# Redesigning a nanobody against a TerB family protein

The target is a TerB family tellurite resistance protein from Flavobacteriales, possibly a single domain of it.

Target sequence: MSNITEHWNREDLYVYTLLYCANADFDESIYEEAEIKAKYPTANYAQIHKTFDEDNDAVRAERILSVAKAHKMNKEDFEDLMDFIPTVIKADGHVSPEEEMMLHGLHELLNSL

Starting nanobody, numbered sequentially along the chain: QVQLVESGGGLVQAGGSLRLSCAASGFTSGIKFKHWYRQAPGKEREWVAAIMAVLGPTHYADSVKGRFTISRDNAKNTVYLQMNSLKPEDTAVYYCNVKARASLSDRYEYWGQGTQVTVSS

Folding the sequences together gives this model.
Amino acid sequence: MSNITEHWNREDLYVYTLLYCANADFDESIYEEAEIKAKYPTANYAQIHKTFDEDNDAVRAERILSVAKAHKMNKEDFEDLMDFIPTVIKADGHVSPEEEMMLHGLHELLNSL
Amino acid sequence: QVQLVESGGGLVQAGGSLRLSCAASGFTSGIKFKHWYRQAPGKEREWVAAIMAVLGPTHYADSVKGRFTISRDNAKNTVYLQMNSLKPEDTAVYYCNVKARASLSDRYEYWGQGTQVTVSS
């Protein structure tokens, strides 16, 4: 676990993971910042967003797993997040093929916990 | 900043197989999705298959499901399309396409030059 994530709480990780999913679509207006902040009020959204933007996708996947392991989380700890993601990232209430592939891939990644 | 070079096309009899490759070079760290498209003479370009570069999930057009397999080798920055049970209607120029996102606000799309696949009856 890197120094950047040393002080993350669980909500920081949930926000980071949500941004990972939102990054699958090319439409930047797909999610509402206010909804994310209301759902995860203890997360440092600005820091998480900056860290996310500086990471590449391989680092992002590795960081999700390493932080989850450091907090002793399992895939069930992500169930509420996985239900929340589609409600935030949909443009018209419909999940795109890219978003569907990303949610499937994230589910498989979290199975390794 | 990303260059894509397709290879592996050619002439094959119906029922045969081909494997296409698309090698990426340049600044590839932001690539999130890799696609194959195809365009037959006089037709519009159509999507064929997609793979997520890091996580791996795949998706296929109905016309190729069960016959084509997309895969990747991230160490070589290469995506493949294994084409089995080829039909004359698969005849087309096949294009590699990548979608990359440098940040949540920046996005880029790149295309290769294409490789010809001809399936004779």

All structures and binding effects here are computer predictions, not measurements.

## The CDR2 loop and its neighbors

The first design is L55I + R107Q. The binder's L55, in CDR2, rests against target Y20, G105 and L109, while R107, in CDR3, lies against target F26 and hydrogen-bonds to its backbone. In simulations of the complex, this variant is predicted to bind less favorably than the starting sequence, which stays the parent. No reliable binding arrangement emerges. A reshaped hydrophobic side chain or a lost positive charge could be responsible, and this design cannot separate them.

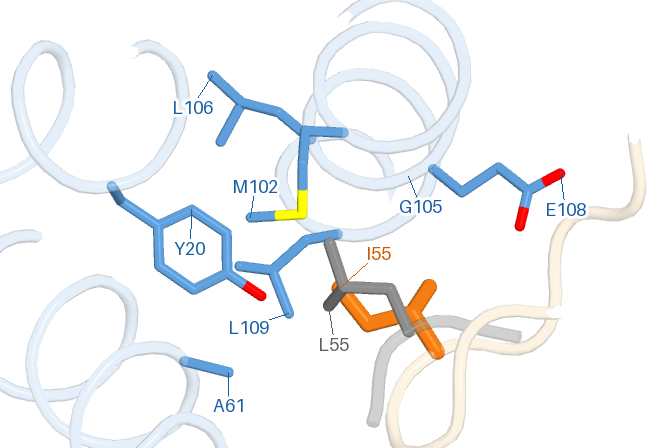
L55I near target Y20, G105 and L109, with the old side chain gray, the new one orange and target residues blue. Each close-up shows one of several predicted models, with close polar atoms joined by dashes; the discussion ignores those that don't recur across predictions.

V54A shrinks a CDR2 valine that sits against target D57 and A58. In this model, it appears to leave the binder no better or worse at binding, and the parent is unchanged. Alanine only grazes target Y20 and D57. Nearby, binder M52 trades target M101 for Y20, binder H35 meets target E98, and binder R107 loses its hydrogen bond. The valine's own packing seems dispensable.

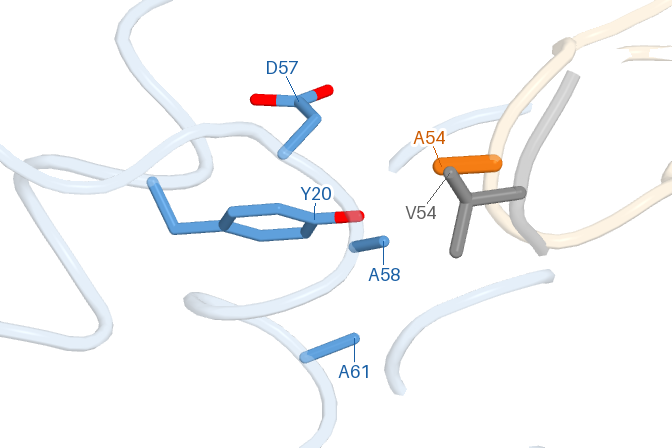
V54A with target Y20, D57, A58 and A61.

S29D puts a negative charge in CDR1, where the serine brushes target N56 and D57. The variant is expected to bind about as strongly as the parent sequence and is set aside. The aspartate just skims target N56, so it may be too peripheral for its charge to matter.

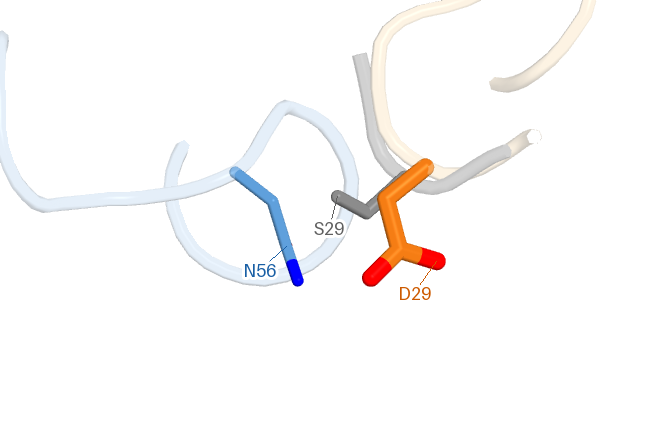
S29D beside target N56.

P57G removes a CDR2 proline that lies on a target helix at M101, H104 and G105. This design is predicted to underperform the parent sequence and is dropped. The model cannot place it with confidence. Glycine offers no side chain for packing and makes the backbone more flexible, and either could be costly.

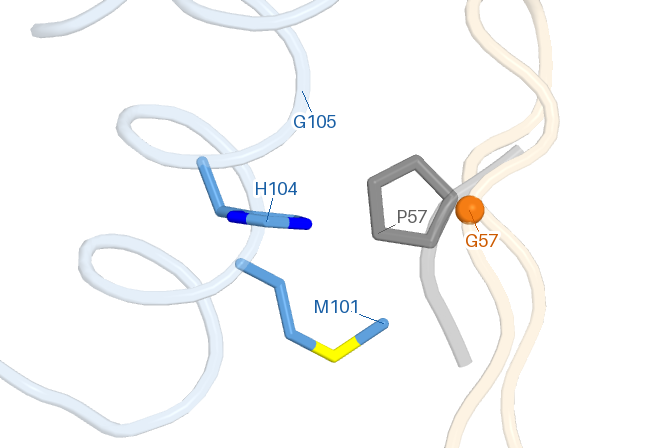
P57G with target M101, H104 and G105.

## The surface around target E98 and F26

F33K + A102Y changes two loops. The binder's F33, in CDR1, nestles against target A24, E98 and M101, whereas A102, in CDR3, hardly reaches target D53. The variant's computed binding is far less favorable than that of the parent sequence, and it is discarded. There is no dependable complex to inspect. Lysine may be a poor substitute for a ring on this partly hydrophobic surface, but the bulky tyrosine could also contribute.

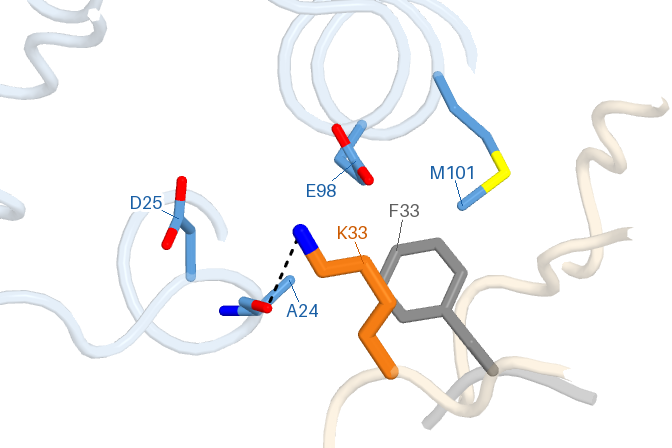
F33K with target A24, D25, E98 and M101.

K99F replaces a CDR3 lysine that touches target F26 and forms a salt bridge with target E98. It appears to leave modelled binding much as it was, so the parent keeps its lysine. The phenylalanine settles against target D25, while binder H35 picks up target E98 and binder L104 picks up target Y31. Either the salt bridge is worth little or these contacts make up for it.

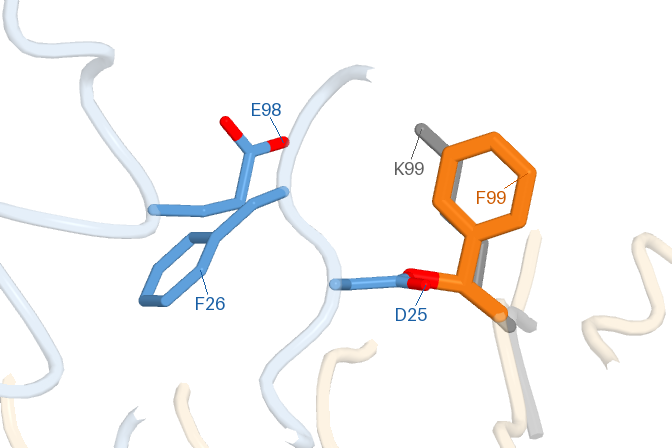
K99F among target D25, F26 and E98.

## The helices facing CDR2 and CDR3

P57Y + L104E alters the binder proline lying on target M101, H104 and G105, along with a CDR3 leucine tucked against target N23, H49 and F52. This variant is expected to bind less strongly than the parent sequence and is not kept. Tyrosine reaches target G105 and E108, but glutamate finds no stable partner. Binder L55 also loses target L109, and binder R101 loses its hydrogen bond to the target D25 backbone. Putting a charge on a hydrophobic patch is a plausible cost, though replacing the proline may matter too.

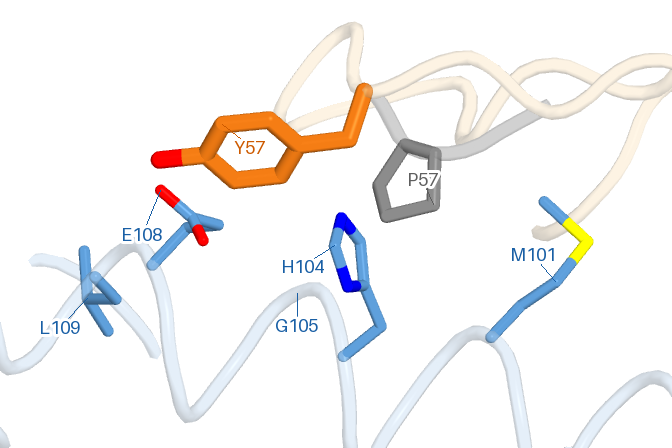
P57Y near target M101, H104, G105 and E108.

V54I slightly enlarges the binder valine beside target D57 and A58. The design is predicted to perform like the parent sequence, which stays in place. Isoleucine touches the same residues, although binder R101 loses a hydrogen bond to target N23. Together with the alanine result, this suggests some latitude in size at position 54.

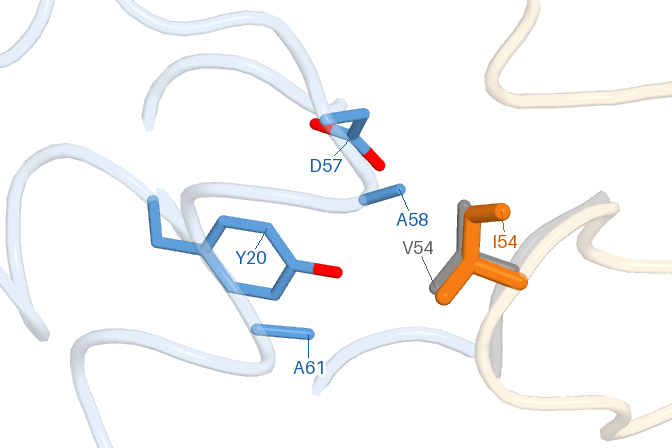
V54I with target Y20, D57, A58 and A61.

L104F + R107K changes the CDR3 leucine on target N23, H49 and F52 and the arginine that grips target F26. In simulations, the variant is predicted to bind more favorably, and it becomes the parent sequence. Phenylalanine keeps the leucine's partners and adds target L19, A22 and Y31, while lysine preserves the arginine's packing and backbone hydrogen bond. Elsewhere, binder K32 gains a hydrogen bond to target N23, binder R101 switches one from target N23 to S29, and binder L55 meets target M102. A ring filling an aromatic-lined pocket more completely is the likeliest explanation, though neither mutation is tested alone.

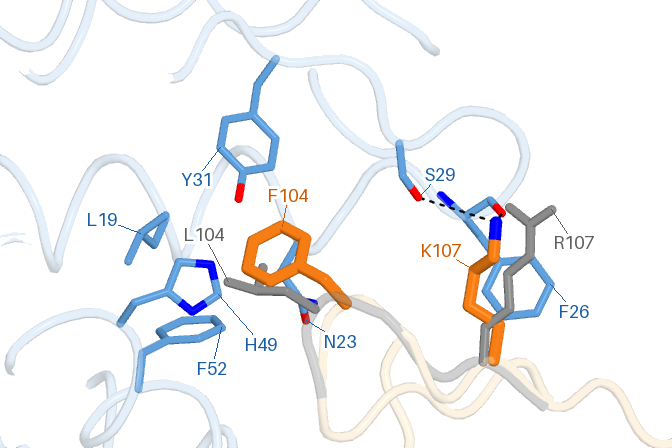
L104F + R107K with target L19, N23, F26, Y31, H49 and F52.

L55I now comes on its own, in a parent whose leucine lies against target M102 and G105. In this model, it appears to leave the binder much worse at binding, and leucine stays. No credible arrangement of the complex is found. Isoleucine is the same size as leucine but branches next to the backbone, which may spoil the fit against the helix or distort the loop. This mutation could also account for the first design's result.

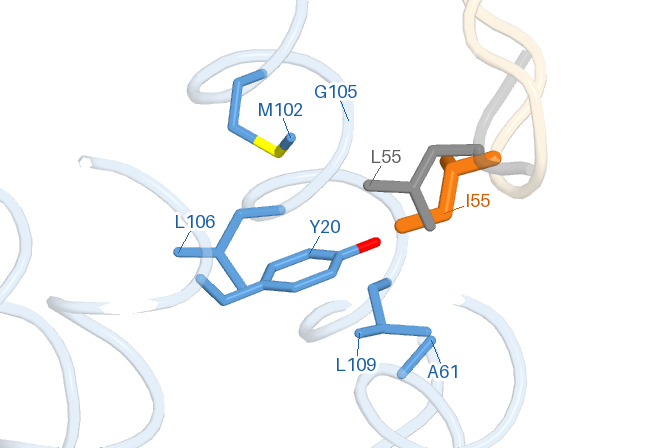
L55I with target Y20, M102, G105 and L106.

## The acidic stretch from target D53 to D57

A102K lengthens a CDR3 alanine whose backbone now hydrogen-bonds to target R60. The variant is expected to bind more strongly, and it takes over as the parent sequence. K102 keeps that bond and uses its backbone to make another with target N23. It also lies against target E54 and hydrogen-bonds to that residue's backbone. Binder K32 gains contact with target A24, while binder M52 loses target M101 and binder R101 loses its bond to target S29. A flexible, positive side chain plausibly suits this acidic stretch, although no salt bridge appears here.

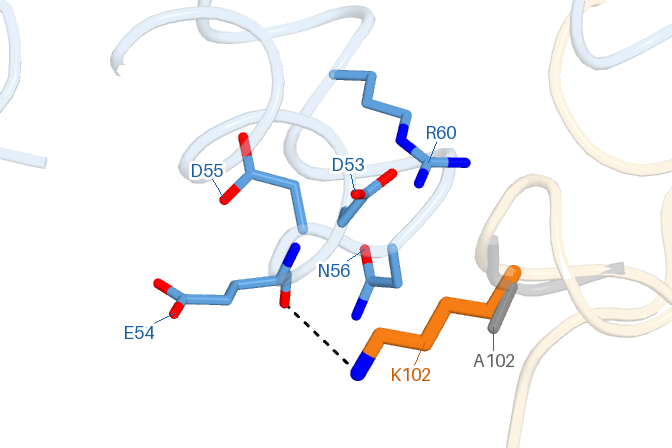
A102K with target D53, E54, D55, N56 and R60.

V54I + T58N changes the binder valine touching target D57 and a CDR2 threonine that only grazes target M101. This design is predicted to fall far short of the parent sequence and is dropped. It yields no trustworthy complex. V54I was tolerated earlier, so suspicion falls on T58N, perhaps through an effect on loop shape. The parent has changed since then, however, and T58N is never tested alone.

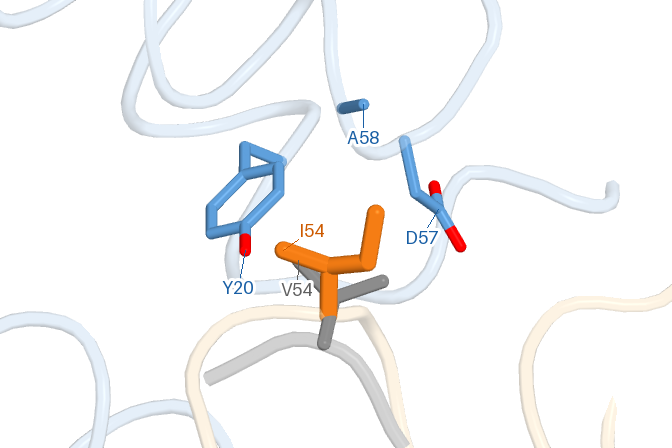
V54I with target Y20, D57 and A58.

## Around target F26 and M101

A100S adds a hydroxyl to a CDR3 alanine in glancing contact with target F26. The variant's computed binding is about as favorable as that of the parent sequence, and it is not adopted. Serine makes the same faint contact, and its hydroxyl apparently finds no partner on the target.

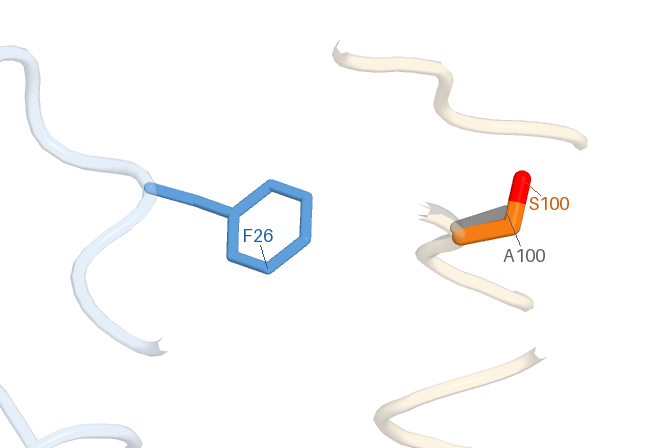
A100S beside target F26.

K34M replaces a CDR1 lysine that has no lasting contact with the target. In this model, it appears to leave the binder better at binding, and it joins the parent sequence. Methionine makes no steady contact either, so the contacts do not explain the gain. This position often points into a nanobody's core, where an uncharged side chain might better support the loop between binder F33 and H35.

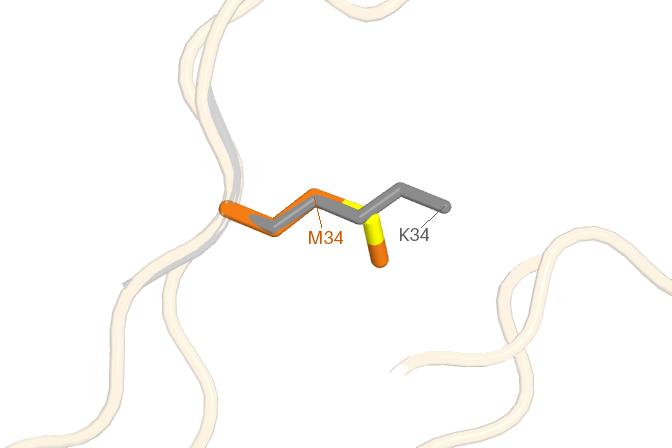
K34M, with no target residue close enough to be drawn.

I51V trims a CDR2 isoleucine that scarcely reaches target M101. The variant is expected to bind about as strongly as before, and the parent keeps isoleucine. Valine is just as marginal a contact, so the missing methyl group seems to matter little.

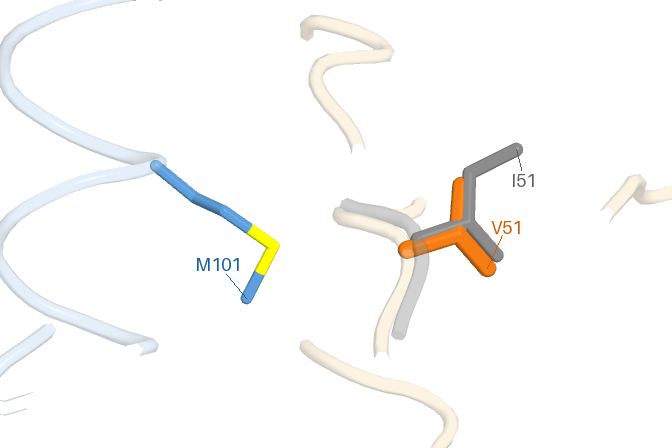
I51V near target M101.

H35W enlarges a CDR1 histidine that now hydrogen-bonds to target E98. The design is predicted to match the parent sequence and is not carried forward. Tryptophan gives up the hydrogen bond and spreads over target P97, E98 and M101. The added packing may roughly offset the lost polar interaction.

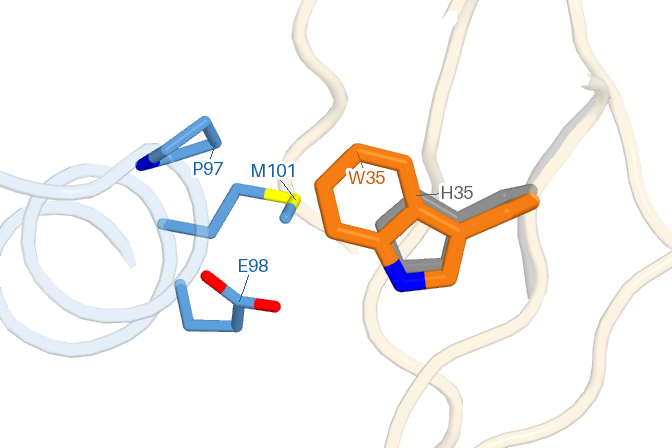
H35W with target P97, E98 and M101.

## What this target wants from a binder

The best design carries K34M + A102K + L104F + R107K, and its predicted binding is far better than that of the starting nanobody, with a confidently modelled interface.

Final sequence: QVQLVESGGGLVQAGGSLRLSCAASGFTSGIKFMHWYRQAPGKEREWVAAIMAVLGPTHYADSVKGRFTISRDNAKNTVYLQMNSLKPEDTAVYYCNVKARKSFSDKYEYWGQGTQVTVSS

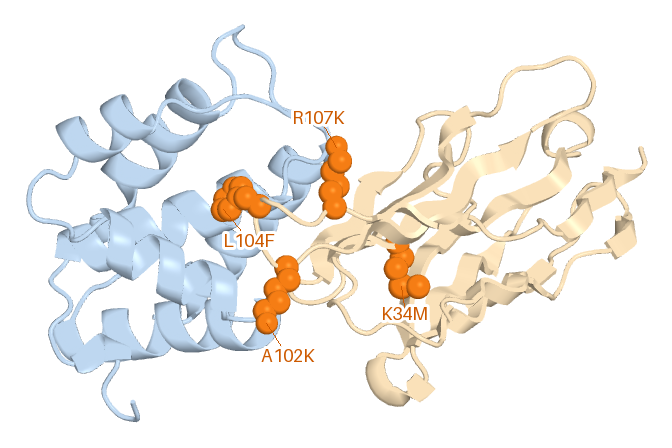
The final complex, with the target pale blue, the binder pale orange and side chains that differ from the start as orange spheres.

The predictions favor hydrophobic packing in two regions. In CDR3, binder F104 fills the pocket formed by target L19, A22, N23, Y31, H49 and F52. Across the interface, binder F33, A50, M52, L55, P57 and H59 cover the target helix around M101, M102 and G105. Leucine at 55 and proline at 57 have the clearest support, since changing either alone weakens predicted binding.

Around that packing, the model favors long, positive side chains facing the target's acidic residues and backbone. Binder K102 reaches target E54, and R101 hydrogen-bonds to the backbone of target N23 and D25. Binder K32 pairs with target D57, despite the like charge of target R60 nearby, and K107 holds target F26 while pairing with E28. Not every charge is needed: binder 99 tolerates phenylalanine, and 34, which makes no steady target contact, does better as methionine. Binder positions 29, 35, 51, 54 and 100 accept the single changes tried without a predicted gain.

The predictions argue most directly against isoleucine at binder 55 and glycine at 57. F33K + A102Y, P57Y + L104E and V54I + T58N also fare poorly, but only as pairs, so charges at the hydrophobic positions 33 and 104 and asparagine at 58 remain suspected risks.